# Minibinder edits against a bacterial thioesterase domain-containing protein

The target is a bacterial thioesterase domain-containing protein.

Target sequence: MTAGPEPNERVAEVRERVDASTFHRAFGMRLEHVAEGEVDLRLEAGPEHLNLMGTVHGGVLATLADSATGLAYRTVLEPGTTFTTIQLSLTYLTAGRAGRIVARGRVVKQGRRTGYAEADVVDGKGKLLARATALLAVTPEPQ

Starting binder sequence: MNEDVKFLLILGEIFLQNVKNPEELREKLEELQNRENPPFDEVEAFVYMVISKMDVSEEMKGLKRMFVEEARELYEEEQQ

The two are predicted to dock like this:
Amino acid sequence: MTAGPEPNERVAEVRERVDASTFHRAFGMRLEHVAEGEVDLRLEAGPEHLNLMGTVHGGVLATLADSATGLAYRTVLEPGTTFTTIQLSLTYLTAGRAGRIVARGRVVKQGRRTGYAEADVVDGKGKLLARATALLAVTPEPQ
Amino acid sequence: MNEDVKFLLILGEIFLQNVKNPEELREKLEELQNRENPPFDEVEAFVYMVISKMDVSEEMKGLKRMFVEEARELYEEEQQ
């Protein structure tokens, strides 16, 4: 089989997928940066994203991190492969407030059957709210 | 420190979060993390031990062992 798209073509694919994604749109996530092995997702956290204490719900931060790590990994996938996240681990460091939040997903290690990515979740001032690690199992794409 | 050995130590740390009574394993992890060049084989065996003690299904242990297996393959390729 001939090789599939180059990594830069994967970058364009990620941009198109996020733009078309009803999930990302409904959740309020927007793509802020995409490059080989890198995805930044932005959220303007409003009242619908807050927990009962008035801070950004931990699940919101987790959703951002999960999507950012997964999309980052998608930019480096080999042709004919896909992945499943088998572990997402988060450490919550500081309570988030309403306003701008960005998850910065970065691929750290790429193997043939495995992937490892990390994400920092920061607020509009760049303060670190959470850190995430993602372990991804790489499999052949279904036909 | 070798990059594959560093990754195995990261895996060990992540997997320890789901081990009952992790204290002895955590002490071993810290010992390995503080060594300048721990041998690949020693770190590999440690991570397999951590996986064996995780409180997860056997299927999930299998998926996690796949990460260790691939670290070995990459390590061996670098030694060629």
């Amino acid at each position: 089989m001939t090789a599939g798209p180059e990594p830069n073509e994967r970058v364009a694919e990620v941009r198109e997928r996020v733009d078309a994604s009803t999930f990302h749109r409904a959740f309020g996530m927007r793509l802020e940066h995409v490059a080989e092995g890198e995805v930044d997702l932005r959220l303007e956290a409003g009242p619908e994203h807050l927990n009962l204490m008035g801070t950004v719900h931990g699940g919101v931060l987790a959703t951002l991190a999960d999507s950012a790590t997964g999309l980052a990994y998608r930019t480096v996938l080999e042709p004919g492969t896909t992945f499943t996240t088998i572990q997402l681990s988060l450490t919550y460091l500081t309570a988030g407030r309403a306003g701008r939040i960005v998850a910065r997903g970065r691929v750290v290690k790429q193997g043939r059957r495995t992937g490892y990515a990390e994400a920092d979740v920061v607020d509009g001032k760049g303060k670190l709210l959470a850190r995430a690690t993602a372990l991804l199992a790489v499999t052949p794409e279904p036909q | 420190m070798n990059e594959d050995v560093k990754f195995l130590l990261i895996l060990g740390e992540i997997f320890l979060q789901n081990v009952k009574n992790p204290e002895e394993l955590r002490e071993k992890l810290e010992e390995l993390q503080n060594r300048e060049n721990p041998p690949f084989d020693e770190v590999e065996a440690f991570v397999y031990m951590v996986i064996s003690k995780m409180d997860v299904s056997e299927e999930m242990k299998g998926l996690k062992r796949m990460f260790v297996e691939e670290a070995r393959e990459l390590y061996e390729e670098e030694q060629q």

All structures and changes in binding described here are computed predictions, not measurements.

## Round 1: Gln17Glu + Glu70Ile

Gln17Glu + Glu70Ile is predicted to destabilize the complex severely, leaving no reliable binding pose. In the starting design, which remains the incumbent, binder Gln17 on helix 1 only grazes target Ser89. Binder Glu70 on helix 4 hydrogen-bonds to the backbone of target Arg112, Arg113 and Thr114. Isoleucine cannot form those bonds, a likely cause, though the new charge at 17 may contribute.

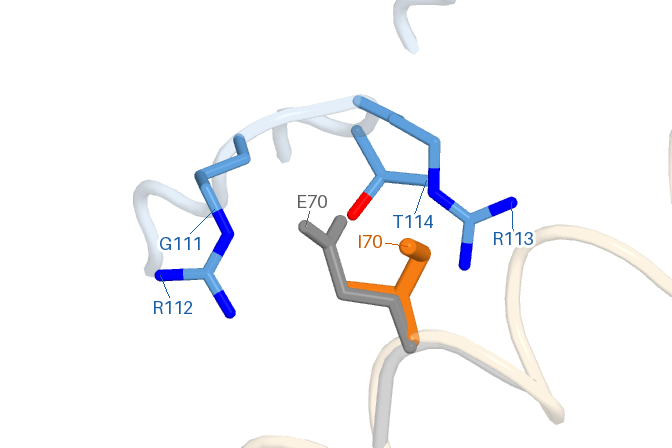
Glu70Ile overlaid on the earlier pose near target Gly111 to Thr114, with the old side chain gray, the new one orange and target residues blue. In every panel, a dashed line is a polar contact in that particular model; a bond that most other predictions lack is treated as absent in the text.

## Round 2: Gln17Lys + Phe67Asn

With Gln17Lys + Phe67Asn, the prediction is a sharply destabilized complex with no dependable pose. The incumbent's Phe67, on helix 4, rests against target Ile86, Thr114, Leu135 and Leu136. Small, polar asparagine would cover this largely hydrophobic patch poorly, although its effect cannot be separated from that of binder Lys17.

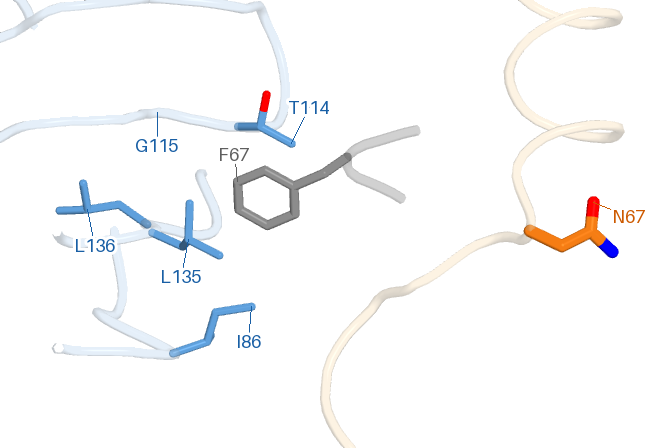
Phe67Asn overlaid on the earlier pose beside target Ile86, Thr114, Leu135 and Leu136.

## Round 3: Phe7Tyr + Glu70Met

Phe7Tyr + Glu70Met is predicted to destabilize the complex greatly, and the binder's placement becomes uncertain. The incumbent's Phe7, on helix 1, lies against target Lys109 and Tyr116. Tyrosine keeps the ring, while methionine gives up the carboxylate that grips the target's loop, so position 70 is the stronger suspect.

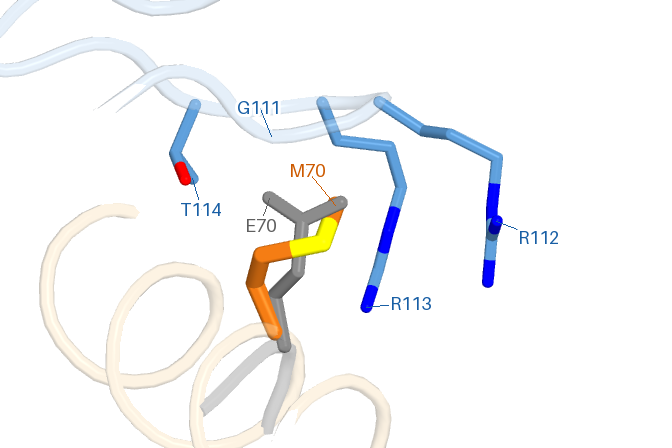
Glu70Met overlaid on the earlier pose near target Gly111 to Thr114.

## Round 4: Glu70Gln + Glu73Leu

Glu70Gln + Glu73Leu brings a large predicted destabilization, again without a trustworthy pose. The incumbent's Glu73, on helix 4, forms a salt bridge with target Arg113, which leucine cannot do. Glutamine at 70 preserves glutamate's shape but not its charge. Removing both acids beside the target's arginine-bearing loop plausibly explains the loss.

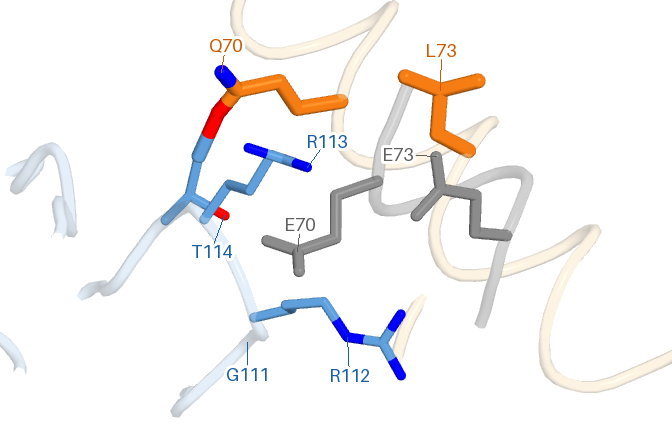
Glu70Gln + Glu73Leu beside target Gly111, Arg112, Arg113 and Thr114.

## Round 5: Glu70Ser

On its own, Glu70Ser is predicted to destabilize the complex. Serine still hydrogen-bonds to target Thr114 but loses glutamate's bonds to the target backbone. Binder Leu63 also leaves target Ile86, and binder Glu73 loses its bridge to target Arg113. This isolates position 70 as important, probably because a carboxylate suits the loop's backbone NH groups.

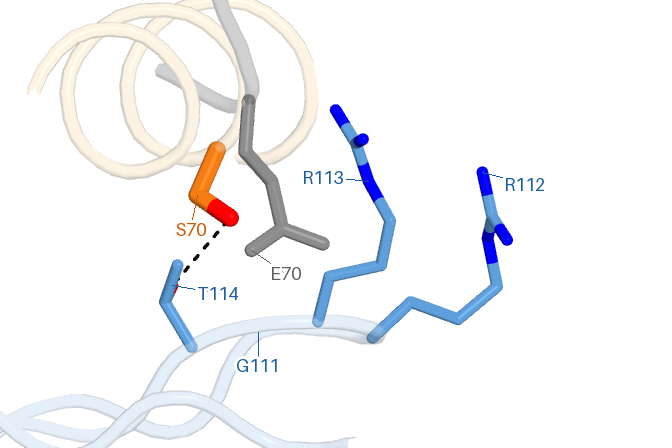
Glu70Ser near target Gly111 to Thr114.

## Round 6: Glu36Pro + Leu74Trp

Glu36Pro + Leu74Trp is predicted to stabilize the complex, and both edits enter the incumbent. On helix 4, Leu74 hardly reaches target Lys109, whereas Trp74 lies against it, a broad ring suiting lysine's long hydrocarbon stem. Binder Ile14 and Asn18 gain contact with target Gln87, while binder Glu73 and Glu77 lose salt bridges. Binder position 36 sits in a loop away from the target, but proline could help by stiffening it, so the credit stays with the pair.

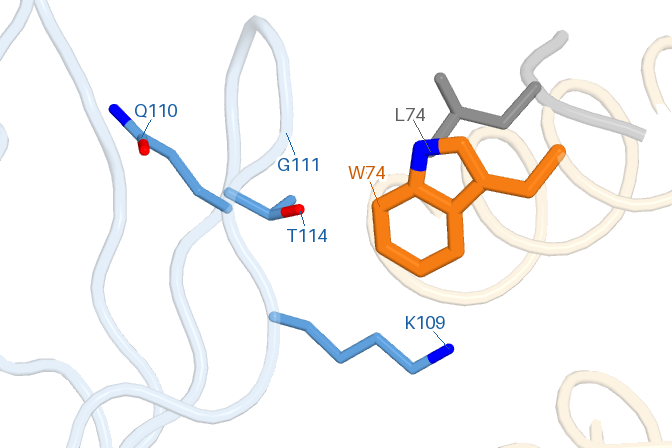
Leu74Trp beside target Lys109, Gln110, Gly111 and Thr114.

## Round 7: Lys64Arg + Met66Asp

Lys64Arg + Met66Asp, both on helix 4, yields a predicted stabilization and is carried forward. Arg64 keeps lysine's hydrogen bond to target Gln87 and also leans on target Ile86, bonding to its backbone. Asp66 stays against target Arg113, as methionine does, and adds a salt bridge. Either gain could outweigh the contacts lost elsewhere, including binder Asp4's bridge to target Lys109.

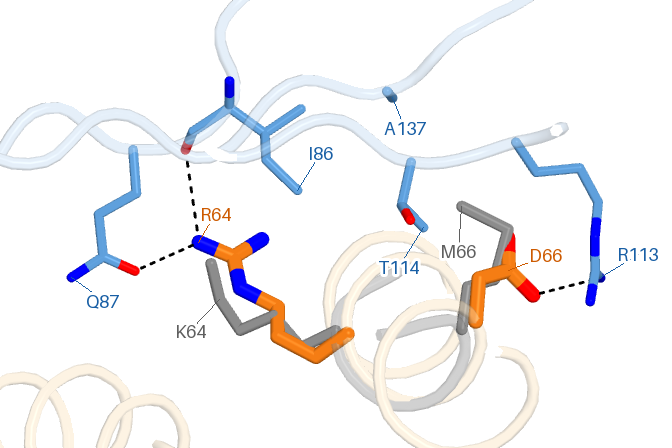
Lys64Arg + Met66Asp with target Ile86, Gln87, Arg113, Thr114 and Ala137.

## Round 8: Phe7Gly + Asp66Tyr

Phe7Gly + Asp66Tyr is predicted to destabilize the complex strongly and is dropped. Gly7 gives up the ring's contacts with target Lys109 and Tyr116, and binder Ile10 and Ile14 lose contacts too, suggesting that helix 1 loosens. Tyr66 still touches target Arg113 but cannot form a salt bridge. Either edit could be costly.

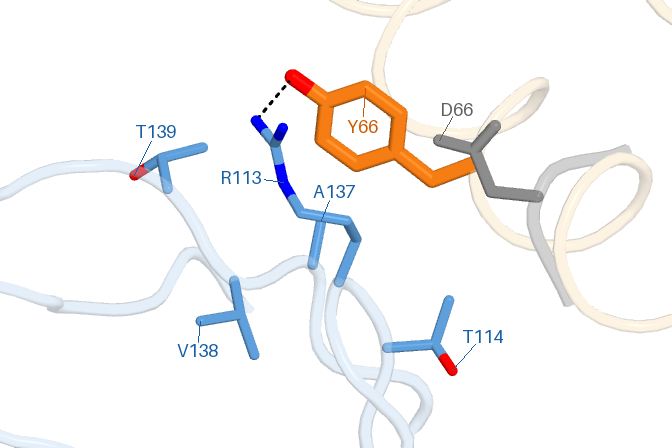
Asp66Tyr near target Arg113, Thr114 and Ala137 to Thr139.

## Round 9: Asp4Asn

Asp4Asn leaves the predicted stability essentially unchanged, and the incumbent keeps Asp4. Either residue, near the start of helix 1, only brushes target Lys109. With that salt bridge already absent, the charge seems to matter little. Elsewhere, binder Trp74 gains contact with target Gly111, and binder Glu70 loses a bridge to target Arg113.

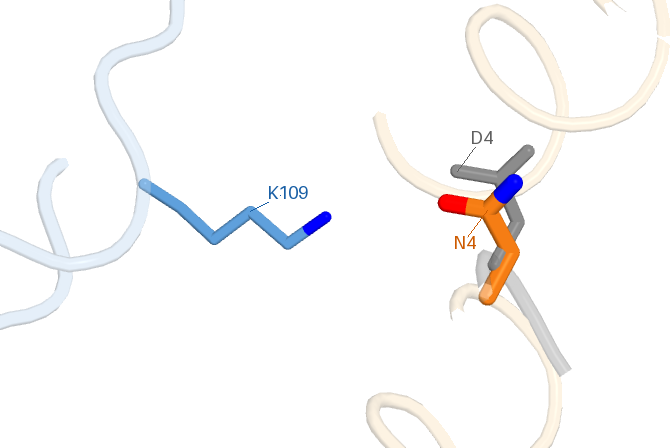
Asp4Asn near target Lys109.

## Round 10: Gln17Tyr + Glu70Asp

A large predicted destabilization follows Gln17Tyr + Glu70Asp, so the incumbent stands. Its Gln17 now hydrogen-bonds to target Ser89, while Tyr17 finds no lasting partner. Asp70 retains the bonds to the target backbone but loses the salt bridge to Arg113 and much of the close packing along the loop. Glutamate's extra reach may matter, though the edit at 17 could share the blame.

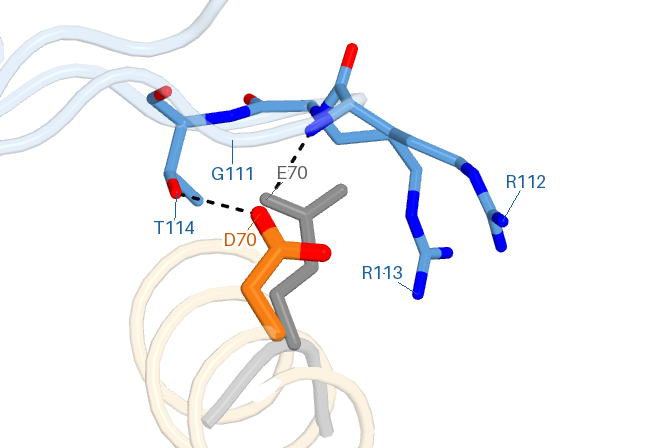
Glu70Asp beside target Gly111 to Thr114.

## Round 11: Phe67Ser + Glu69Ser

Phe67Ser + Glu69Ser is predicted to destabilize the complex heavily and is not kept. The incumbent's Phe67 covers target Thr114, Gly115 and Leu135, whereas serine reaches only Thr114. Also on helix 4, Ser69 trades a salt bridge with target Arg113 for a hydrogen bond. The result fits round 2 in suggesting a need for hydrophobic bulk at 67, though neither round isolates it.

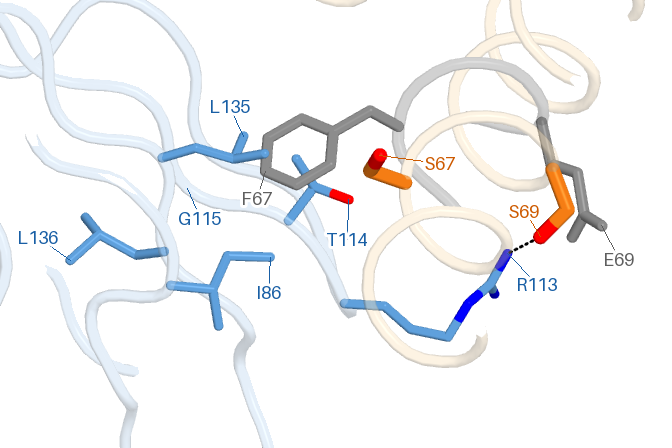
Phe67Ser + Glu69Ser with target Ile86, Arg113, Thr114, Gly115, Leu135 and Leu136.

## Round 12: Phe7Arg + Gln17Ala

For Phe7Arg + Gln17Ala, the prediction is a destabilized complex, and the incumbent holds. Arg7 still lies along target Lys109 and Tyr116, but brings a positive charge close to the lysine's own. Ala17 cannot hydrogen-bond to target Ser89. Repulsion and the missing bond are both plausible costs, and binder Ile10 and Ile14 again shed contacts.

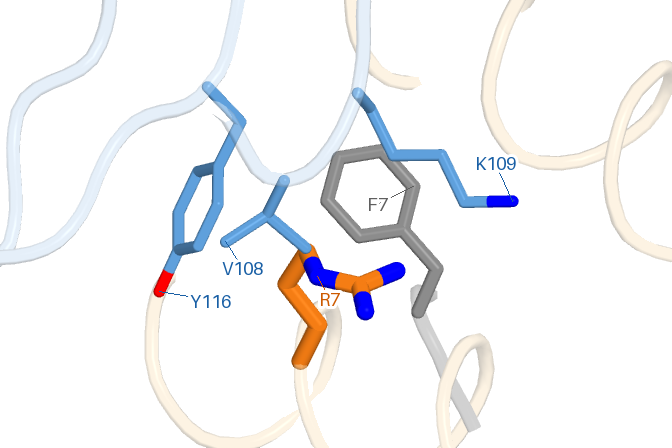
Phe7Arg beside target Val108, Lys109 and Tyr116.

## Round 13: Leu63Trp + Glu73Asp

Leu63Trp + Glu73Asp is predicted to destabilize the complex and is set aside. On helix 4, Trp63 keeps leucine's contacts with target Ile86 and Ala137 and extends to Thr139. Asp73 loses the salt bridge that Glu73 now makes with target Arg112, and binder Glu70 loses its own with target Arg113. The added surface may not repay those losses, or tryptophan may itself fit poorly.

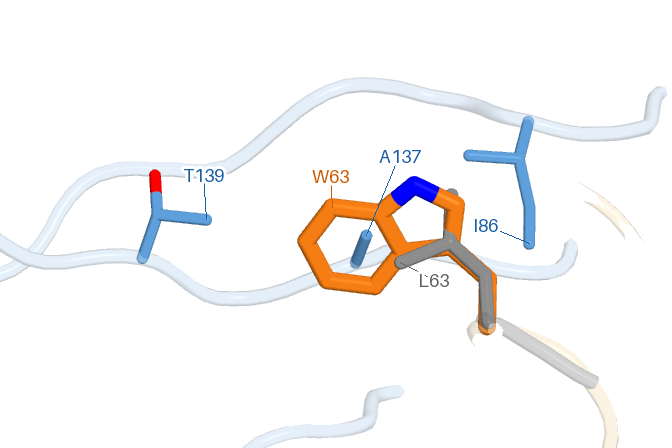
Leu63Trp against target Ile86, Ala137 and Thr139.

## Round 14: Met60Gln

Met60Gln is predicted to stabilize the complex and joins the incumbent. Both side chains, on helix 4, make only glancing contact with target Ile86, so the contacts do not explain the gain. A polar residue may simply suit this peripheral position better.

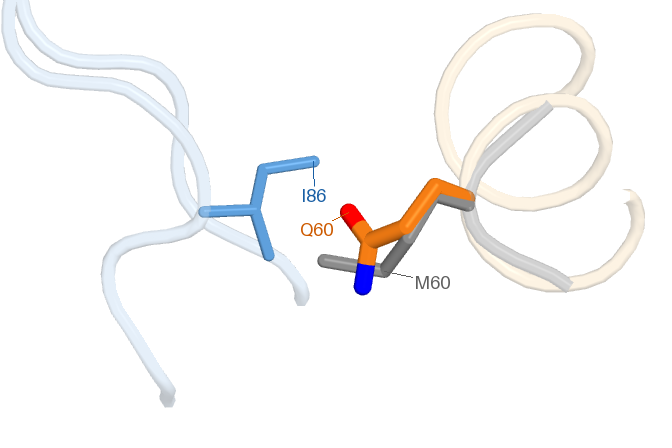
Met60Gln near target Ile86.

## Round 15: Phe46Trp

Phe46Trp has a roughly neutral predicted effect on the complex, and the incumbent retains Phe46. Neither ring makes sustained contact with the target from this position on helix 3. The binder apparently tolerates the larger side chain without benefiting from it.

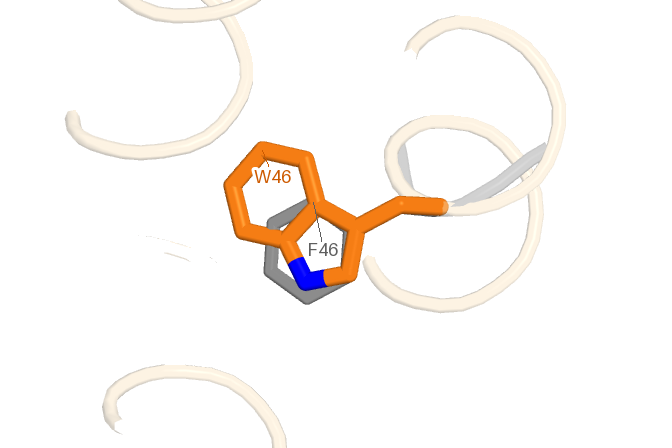
Phe46Trp, with no target residue close enough to be drawn.

## Round 16: Gly12Ala + Lys20Ile

Together, Gly12Ala + Lys20Ile are predicted to stabilize the complex, and the incumbent takes both. Neither binder position holds a contact with the target before or after, so the interface offers no explanation. Alanine favors helices more than glycine does and may steady helix 1, but Ile20, in the following loop, could also be responsible.

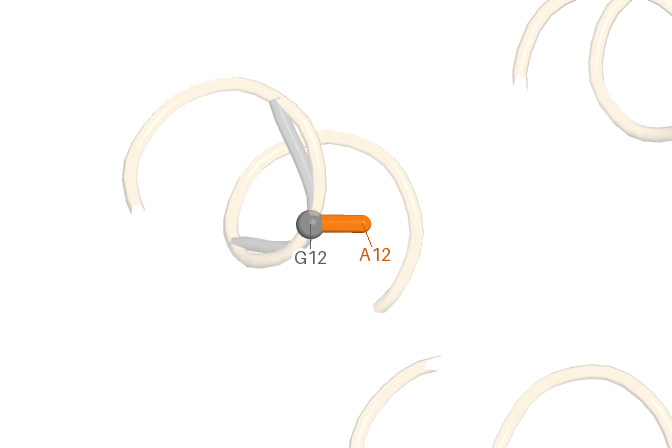
Gly12Ala, with no target residue near enough to be shown.

## Round 17: Ile14Asn

Ile14Asn alone is predicted to destabilize the complex drastically, with no credible pose remaining, and is rejected. The incumbent's Ile14, on helix 1, nestles against target Gln87, Thr133 and Leu135, and its backbone hydrogen-bonds to Gln87. Asparagine could in principle keep that bond, so the likely cost is placing a polar amide where the target needs hydrophobic packing.

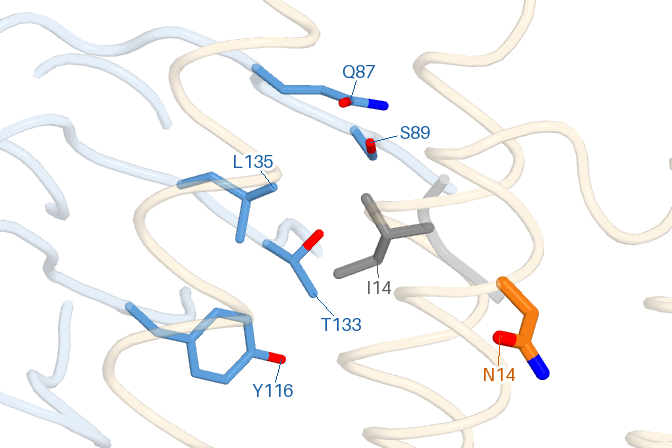
Ile14Asn overlaid on the earlier pose among target Gln87, Ser89, Tyr116, Thr133 and Leu135.

## The final design

The best design is the incumbent from round 16, carrying Gly12Ala + Lys20Ile + Glu36Pro + Met60Gln + Lys64Arg + Met66Asp + Leu74Trp. It is predicted to form a far more stable complex than the starting design, with a confidently modelled interface.

Final binder sequence: MNEDVKFLLILAEIFLQNVINPEELREKLEELQNRPNPPFDEVEAFVYMVISKMDVSEEQKGLRRDFVEEAREWYEEEQQ

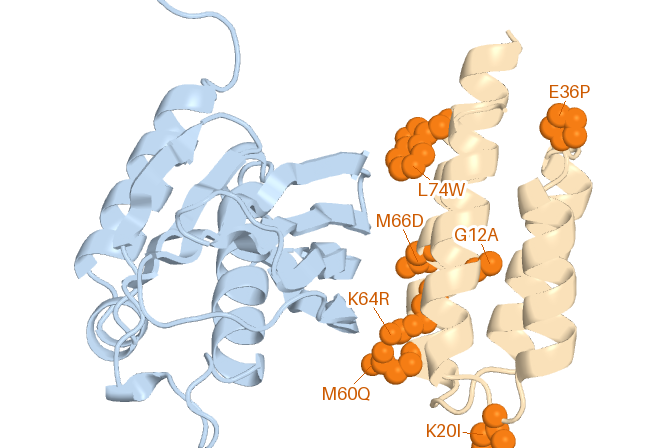
The whole final complex, with the target pale blue, the binder pale orange and side chains that differ from the start as orange spheres.

## What this target wants

The predictions favor a binder that lays helices 1 and 4 across the target's strands and offers acids to its Gly111 to Arg113 loop. Single edits give the firmest evidence: binder position 14 needs a hydrophobic side chain such as isoleucine against target Thr133 and Leu135, and position 70 favors glutamate against the loop backbone. Every variant that replaces Glu70 fares worse, even with glutamine or aspartate, though only serine is tested alone.

Paired edits suggest keeping aromatic rings at binder position 67 over target Thr114 and Leu135, at 7 against target Lys109 and Tyr116, and at 74 against target Lys109. Binder Ile10, Phe15 and Leu63 complete the modelled hydrophobic surface. Around it, the predictions favor binder Arg64 reaching target Ile86 and Gln87, binder Gln17 bonding to target Ser89, and binder Asp66 and Glu73 facing target Arg113 and Arg112, respectively.

The predictions argue against small or polar replacements at binder positions 14 and 67, against glycine or a positive charge at 7, and against shortening or neutralizing the acids at 70 and 73. Edits with little or no target contact, such as Met60Gln and Gly12Ala + Lys20Ile, can also improve predicted stability, so positions outside the main interface deserve attention.